# A nanobody against a bacterial ABM domain-containing protein

The target, a bacterial ABM domain-containing protein, has this sequence: MAIKVLIKRRIPEGFIDPRFSSLIQKLRLMAAVREGYISGETLKRVDQPREYLVISTWRNADAWNAWRTCPERNEIQDQIDAMLGTQTEYGVYEHP

The starting binder is a nanobody (VHH): EVQLVESGGGLVQPGRSLTLSCAASGFTVSEGAVGWYRQAPGKQRELVAAIDDDLIVYIDSVRGRFTISRDNAKNSIYLQMNSLRPEDTALYYCARIEDVYFDPYSLDYWGQGTQVTVSS

Predicted complex (target, then binder):
Amino acid sequence: MAIKVLIKRRIPEGFIDPRFSSLIQKLRLMAAVREGYISGETLKRVDQPREYLVISTWRNADAWNAWRTCPERNEIQDQIDAMLGTQTEYGVYEHP
Amino acid sequence: EVQLVESGGGLVQPGRSLTLSCAASGFTVSEGAVGWYRQAPGKQRELVAAIDDDLIVYIDSVRGRFTISRDNAKNSIYLQMNSLRPEDTALYYCARIEDVYFDPYSLDYWGQGTQVTVSS
């Protein structure tokens, strides 16, 4: 059964680093070709405009876990978290 | 105005090759992410291959058979498709893949597509 993974990131006020956009784009492209990836969209929170939410859909939890634990992914994600000064938040959801 | 025009599709037998071309205008193909998507009848559009700076990605089913490239002088994107299989049959689109974090007016752009049909 397909699952939804919600990924939340906050951009600090006054943050300017062109590497951030490049690293995010690399993660998006790498995820988009993974086995079990279905779709994704990036949303900006209206009442907290530096907060972004990615809603991704995966065929199953095993496909997400394979991507989530991929060393190449985590090397990039660790750089993003270091740039933002916060940890990226994840929520994995399934249909009830 | 951003425009993307795909060409090079056709009907071929399994095991043959095709090269898809995409002529871009209104943006520079070397700046940002560009790629090829495909959509088979009754299926969702899927990313096939993309290139962004030094990163090149392919879905597993085409890795080793397809090669994405870009020619900055012609502002064009290519997809070399070797060892074609019936499951590669689809409408192929080239696309500009936008970064949505810092440019609220960035949009993905699509061409009209070029049909690739692989059958006996």

The site centres on a helical stretch of the target from F20 to V33, where hydrophobic residues such as L29 and M30 lie among polar S21 and Q25 and basic K26 and R28. Numbering runs sequentially along each chain and follows no antibody scheme.

Every structure and outcome here is computed, and none rests on a binding measurement. Each mutant is made from and compared with the reference, the best design so far, which at first is the starting nanobody.

## CDR3 and its neighbours along the helix

The first mutant carries I97V in CDR3. The original isoleucine rests against target L29, and a backbone hydrogen bond links it to target Q25. For this mutant, we'd expect binding to be weaker than the reference's. Valine still reaches L29, but the pose shifts and hydrogen bonds to target Q25, R28 and S21 disappear. The extra carbon of isoleucine may help hold the loop in register.

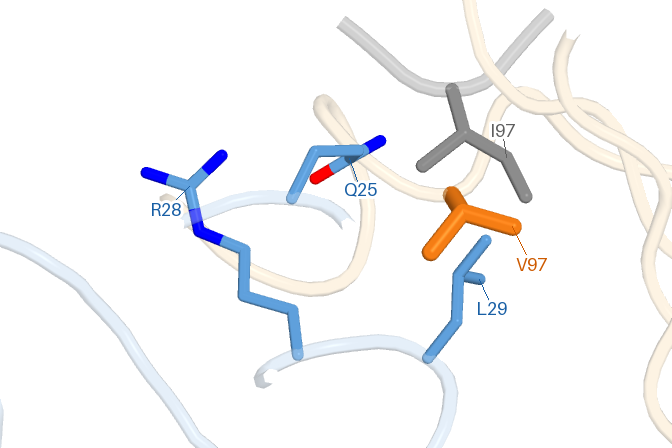
I97V beside target Q25, R28 and L29, with the old side chain in gray, the new one in orange and target residues in blue. In every panel, a dashed line is a polar contact in that particular model; the description keeps to bonds found in a majority of the models.

The next mutant combines I97T with A33N in CDR1, where alanine touches target Q25, and Y58W in CDR2, where tyrosine grazes target V33. Per the model, the combination probably impairs recognition severely. No reliable pose emerges. Polar side chains at 33 and 97 may pack poorly against the helix, although the three effects cannot be separated.

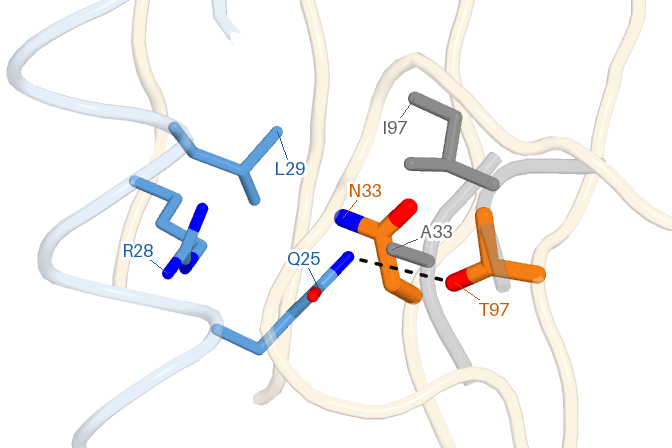
A33N and I97T with target Q25, R28 and L29.

A33F, I59F and F102S alter one residue in each CDR. In the reference, A33 meets target Q25, I59 meets target V33, and F102 lies against target F15, F20 and S21. The interaction is predicted to be weakened. Both new phenylalanines find the helix, but S102 makes no lasting contact, and binder L55 and V57 leave target L29. Lost hydrophobic packing plausibly outweighs the gains.

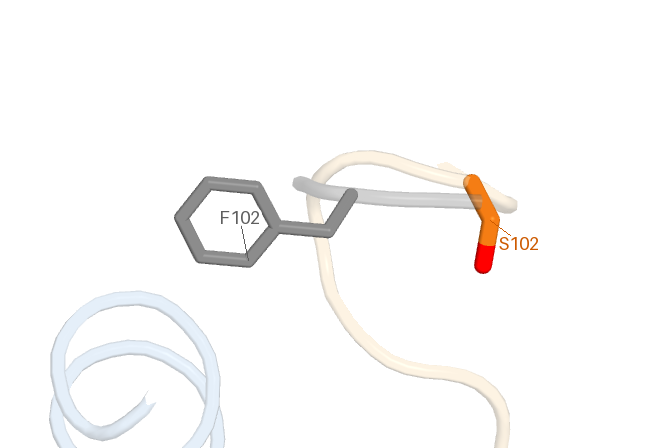
F102S, with the old binder laid onto the new pose and no target residue near enough to draw.

D53N and Y101N are tried together with I97V. D53 in CDR2 has no steady partner, whereas Y101 in CDR3 nestles among target I11, F20, I24, T42 and Y52 and hydrogen-bonds to target R9. We'd expect this mutant to bind more weakly than the reference. It cannot be placed with confidence, and since I97V is unfavorable alone, the decline need not come from losing the tyrosine.

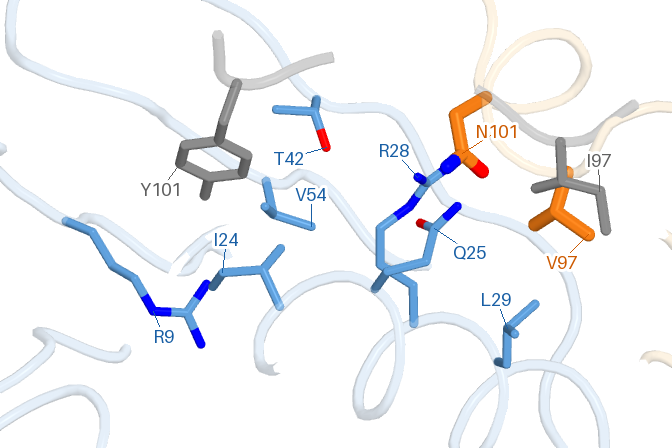
Y101N and I97V laid onto the earlier design's pose, with target R9, I24, Q25, R28, L29, T42 and V54.

Y101V replaces the same well-surrounded tyrosine, while Y58R replaces the one that skims target V33. Per the model, the pair probably leaves recognition about intact. R58 remains at the margin, and V101 has no persistent contact. The contacts do not explain this tolerance: either the ring at 101 contributes less than it appears to, or the arginine compensates.

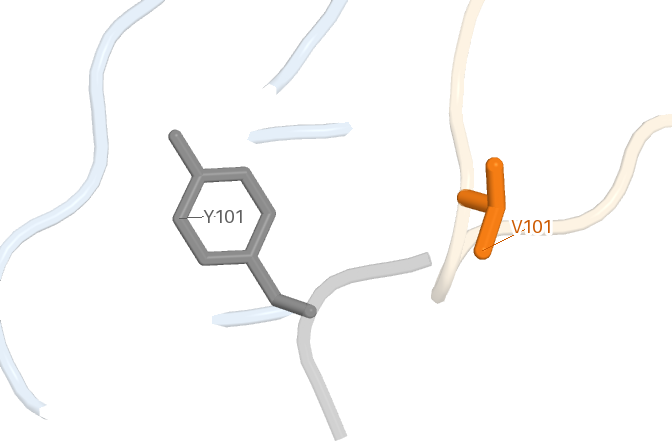
Y101V, with the old binder overlaid on the new pose and no target residue within drawing distance.

## The hydrophobic patch around target L29 and V33

L55I changes a CDR2 leucine that lies across target K26, L29 and M30. The predicted interaction is greatly weakened, and no dependable pose is found. Leucine and isoleucine are isomers, so shape is the likely cause. Branching next to the backbone may distort the loop or fit the helix poorly.

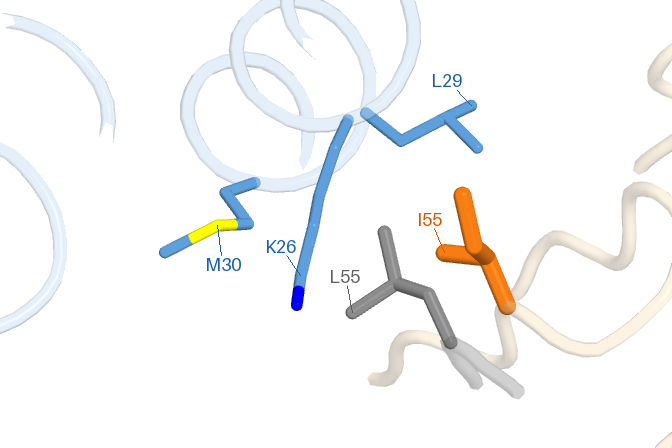
L55I with target K26, L29 and M30.

I59W puts the largest side chain in place of a CDR2 isoleucine that contacts target V33. We'd expect binding far weaker than the reference's. The model settles on no clear arrangement, but the indole may simply be too bulky for the space beside V33.

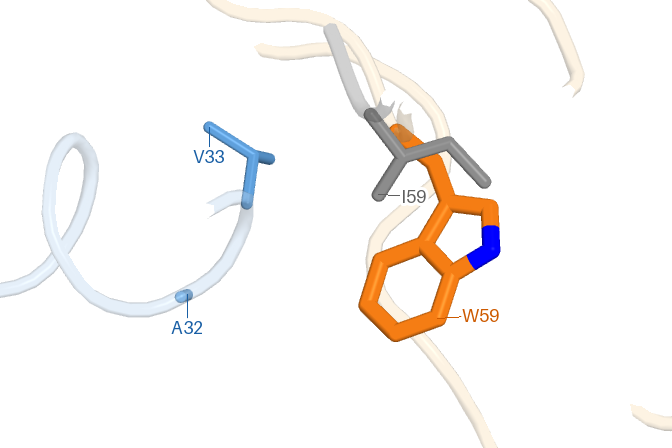
I59W with target A32 and V33.

A33D, Y58R and Y101N replace, respectively, the alanine on target Q25, the tyrosine near target V33 and the tyrosine bonded to target R9. Recognition is probably badly impaired, according to the model, and the pose is uncertain. Because Y58R and loss of the ring at 101 are tolerated together in an earlier mutant, suspicion falls on burying a charge at 33 or on asparagine in particular at 101.

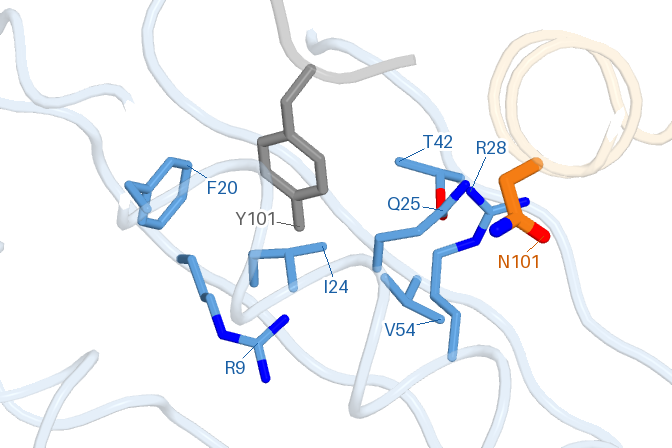
Y101N laid onto the earlier design's pose, with target R9, F20, I24, Q25, R28, T42 and V54.

I97N puts an amide where isoleucine contacts target L29 and Q25. In this mutant the computed interaction is weakened. Asparagine only brushes Q25 and gives up L29, while neighbouring binder E98 loses its backbone hydrogen bond with target R28. As with valine, a poorer fit at 97 seems to spread along CDR3.

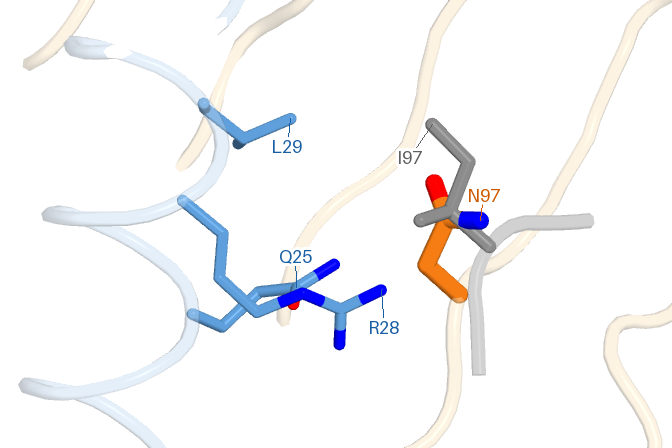
I97N with target Q25, R28 and L29.

## Around target R28 and the rim of the site

V100D and D103Q together move a negative charge along CDR3. V100 touches target T42, while D103 has no regular contact. We'd expect this mutant to bind more strongly, and it becomes the reference. D100 keeps the T42 contact and adds a salt bridge to target R28, whereas Q103 stays free. The new ion pair is the likeliest explanation, though neither substitution is tested alone.

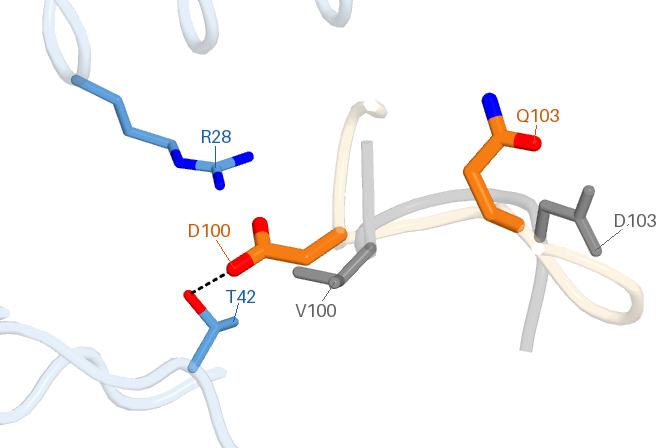
V100D and D103Q with target R28 and T42.

On this background come A50Y, D99H and D100T. A50 in CDR2 sits against target L29, D99 hydrogen-bonds to target S21, and D100 pairs with target R28. Per the model, these substitutions probably impair recognition sharply, and no trustworthy pose results. Tyrosine may not fit where a methyl group did, and removing both carboxylates may reduce attraction to the basic helix.

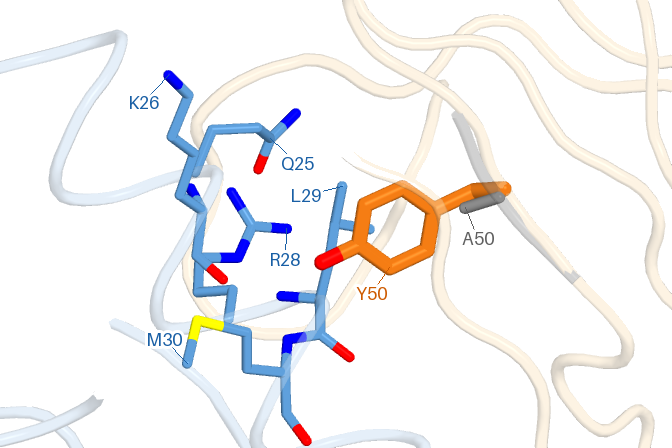
A50Y laid onto the earlier design's pose, with target Q25, K26, R28, L29 and M30.

Y58W now appears alone, at the CDR2 tyrosine that makes only glancing contact with target V33. The interaction is predicted to be weakened. Tryptophan is just as peripheral and nothing else changes at the interface, so the contacts offer no explanation.

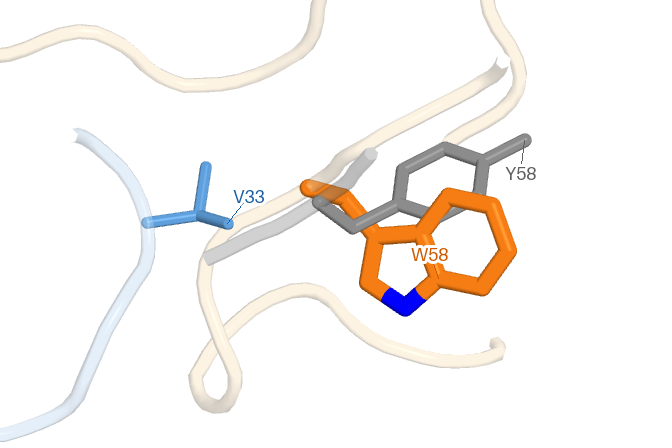
Y58W with target V33.

D108N neutralizes a CDR3 aspartate that has no stable contact with the target. Here we'd expect stronger binding than the reference's, and the substitution is carried forward. N108 also stays off the target, but contacts rearrange elsewhere. Binder D52 gains a salt bridge to target K26 and binder D99 engages target Q25 and R28, while binder A33, L55 and I97 each give up a contact. Any benefit is presumably indirect, through loop conformation or overall charge.

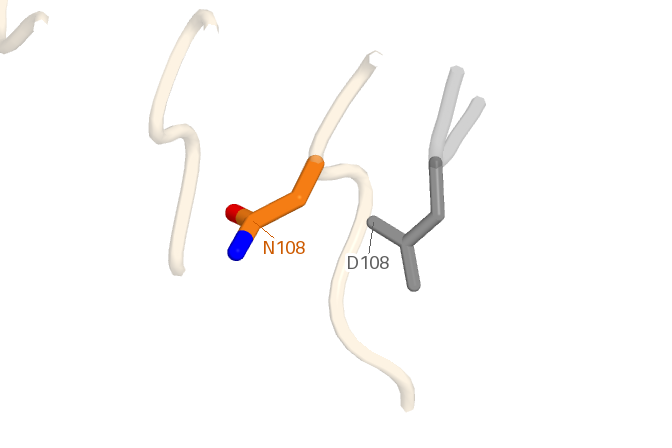
D108N, with the old binder laid onto the new pose and no target residue close enough to show.

## CDR2 at target K26

D52L and D53E alter two binder aspartates that both form salt bridges with target K26, with D52 also touching target L29. They come with Y105R, at a CDR3 position lacking any steady contact. Per the model, the set probably enhances recognition, and this mutant becomes the reference.

L52 lies along target Q25, K26 and L29. The longer E53 retains its salt bridge and reaches target S22 with a hydrogen bond, and binder D54 now pairs with K26 as well. R105 merely skirts target G40 and E41. Lysine has a hydrocarbon stem and a charged tip, so a leucine beside two acids may suit both parts, although no substitution can be credited individually.

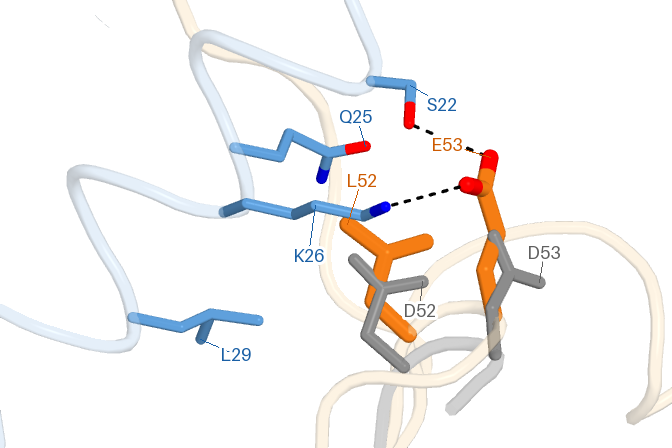
D52L and D53E with target S22, Q25, K26 and L29.

## From target F20 along the helix

Y101F and F102W change the adjacent aromatic residues of CDR3. In the reference, Y101 hydrogen-bonds to target R9 and contacts target F20, I24, T42, Y52 and V54, while F102 touches F20. The modelled interaction is strengthened, and both substitutions are kept.

Lacking the hydroxyl, F101 loses R9 and settles among target I11, F20, S21, I24 and Y52, with a backbone hydrogen bond to S21. W102 stays on F20. Binder D100 trades its salt bridge for a hydrogen bond to target S21, and binder D99 pairs with target R28. A better-seated nonpolar ring at 101, a broader ring at 102, or both could account for the gain.

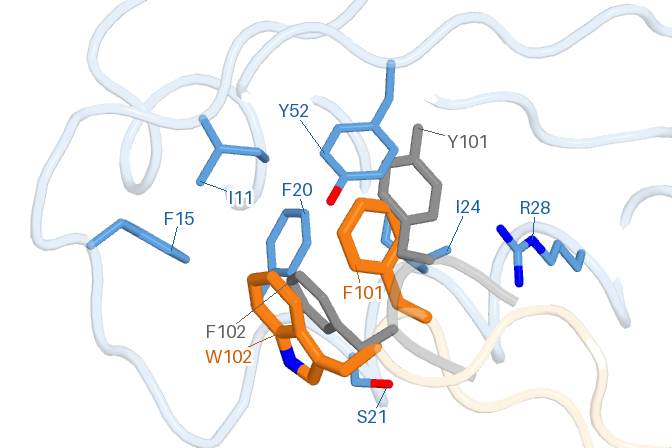
Y101F and F102W with target I11, F15, F20, S21, I24, R28 and Y52.

I97P, D99L and W102D replace CDR3 residues that engage target L29, R28 and F20, respectively. We'd expect binding to fall below the reference's. P97 still meets L29, and L99 spreads over target Q25, R28 and L29, but the salt bridge is gone and D102 finds no steady partner. The added packing apparently cannot make up for losing an ion pair and an aromatic contact, and proline may also constrain the loop.

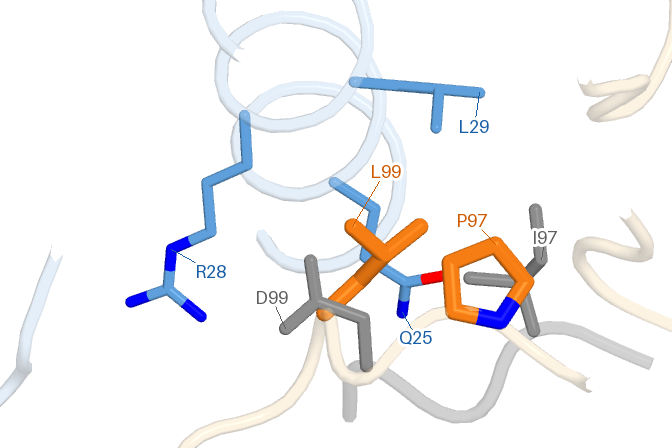
D99L and I97P with target Q25, R28 and L29.

L55V, I97V and D100P alter the leucine on target K26 and M30, the isoleucine on target L29 and the aspartate bonded to target S21. The model suggests that recognition is severely impaired. V55 keeps its partners, V97 exchanges L29 for a backbone hydrogen bond to target Q25, and P100 leans on target R28, which loses its salt bridge with binder D99. A rearranged CDR3 is a plausible cause, and valine at 55 also shares the early branching of the unfavorable isoleucine.

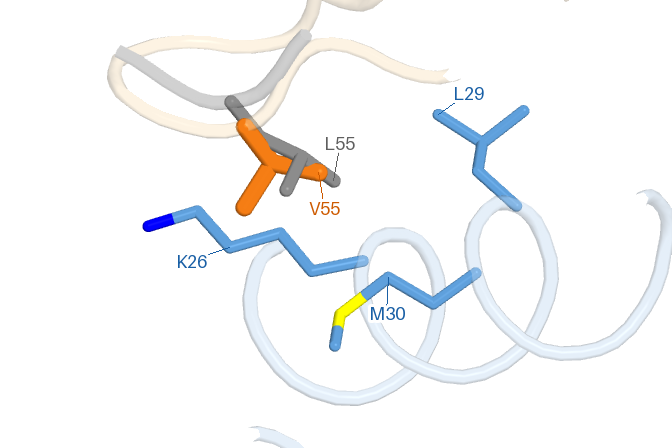
L55V with target K26, L29 and M30.

L55F and I97T change the same two helix contacts, while F101Y returns a hydroxyl to the ring lodged among target I11, F20, S21, I24 and Y52. The interaction is predicted to be weakened. F55 adds target L29, but T97 hardly reaches it, and Y101 leaves S21 and I24 while picking up target T42. Binder L52 and E53 also lose packing against target K26. Crowding in CDR2 and added polarity in CDR3 may both contribute.

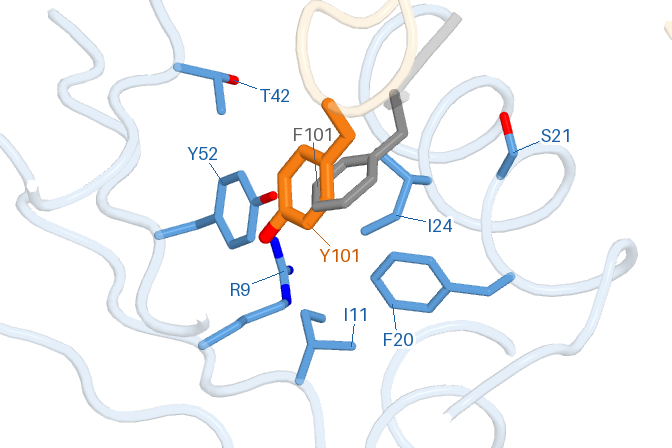
F101Y with target R9, I11, F20, S21, I24, T42 and Y52.

## The interface as a whole

The best design overall carries D52L, D53E, V100D, Y101F, F102W, D103Q, Y105R and D108N. It is predicted to bind far better than the starting nanobody, and its interface is modelled with confidence.

Its sequence is: EVQLVESGGGLVQPGRSLTLSCAASGFTVSEGAVGWYRQAPGKQRELVAAILEDLIVYIDSVRGRFTISRDNAKNSIYLQMNSLRPEDTALYYCARIEDDFWQPRSLNYWGQGTQVTVSS

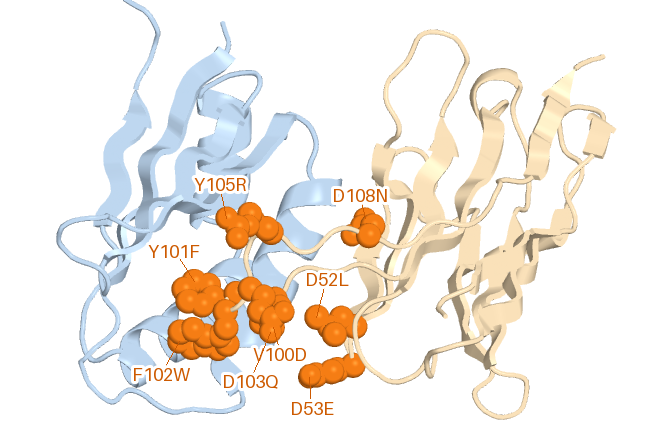
The final complex, with the target in pale blue, the binder in pale orange and the side chains that differ from the start as orange spheres.

The predictions favor a closely fitted aliphatic surface over target L29, M30 and V33, supplied by binder framework residue L47 together with A50, L52, L55, V57, I59 and I97. Shape matters as well as hydrophobicity. The clearest evidence is for leucine at 55 and isoleucine at 59 and 97, where every single substitution tried lowers predicted binding.

Beside that surface, they favor acids facing the basic residues of the helix: binder E53 and D54 at target K26, and an aspartate at 99 or 100 for target R28. Near target F20 they favor binder F101 and W102, although these are supported only as a pair and one mutant loses the ring at 101 without evident cost. Away from direct contact, neutral asparagine is preferred to aspartate at binder position 108.

The binder changes to avoid, on these predictions, are branching next to the backbone at 55, smaller or polar residues at 97, and tryptophan at 58 or 59. Combined mutants also argue, less firmly, against replacing the alanines at 33 and 50, removing the acids at 99 and 100, or putting a small polar residue at 102.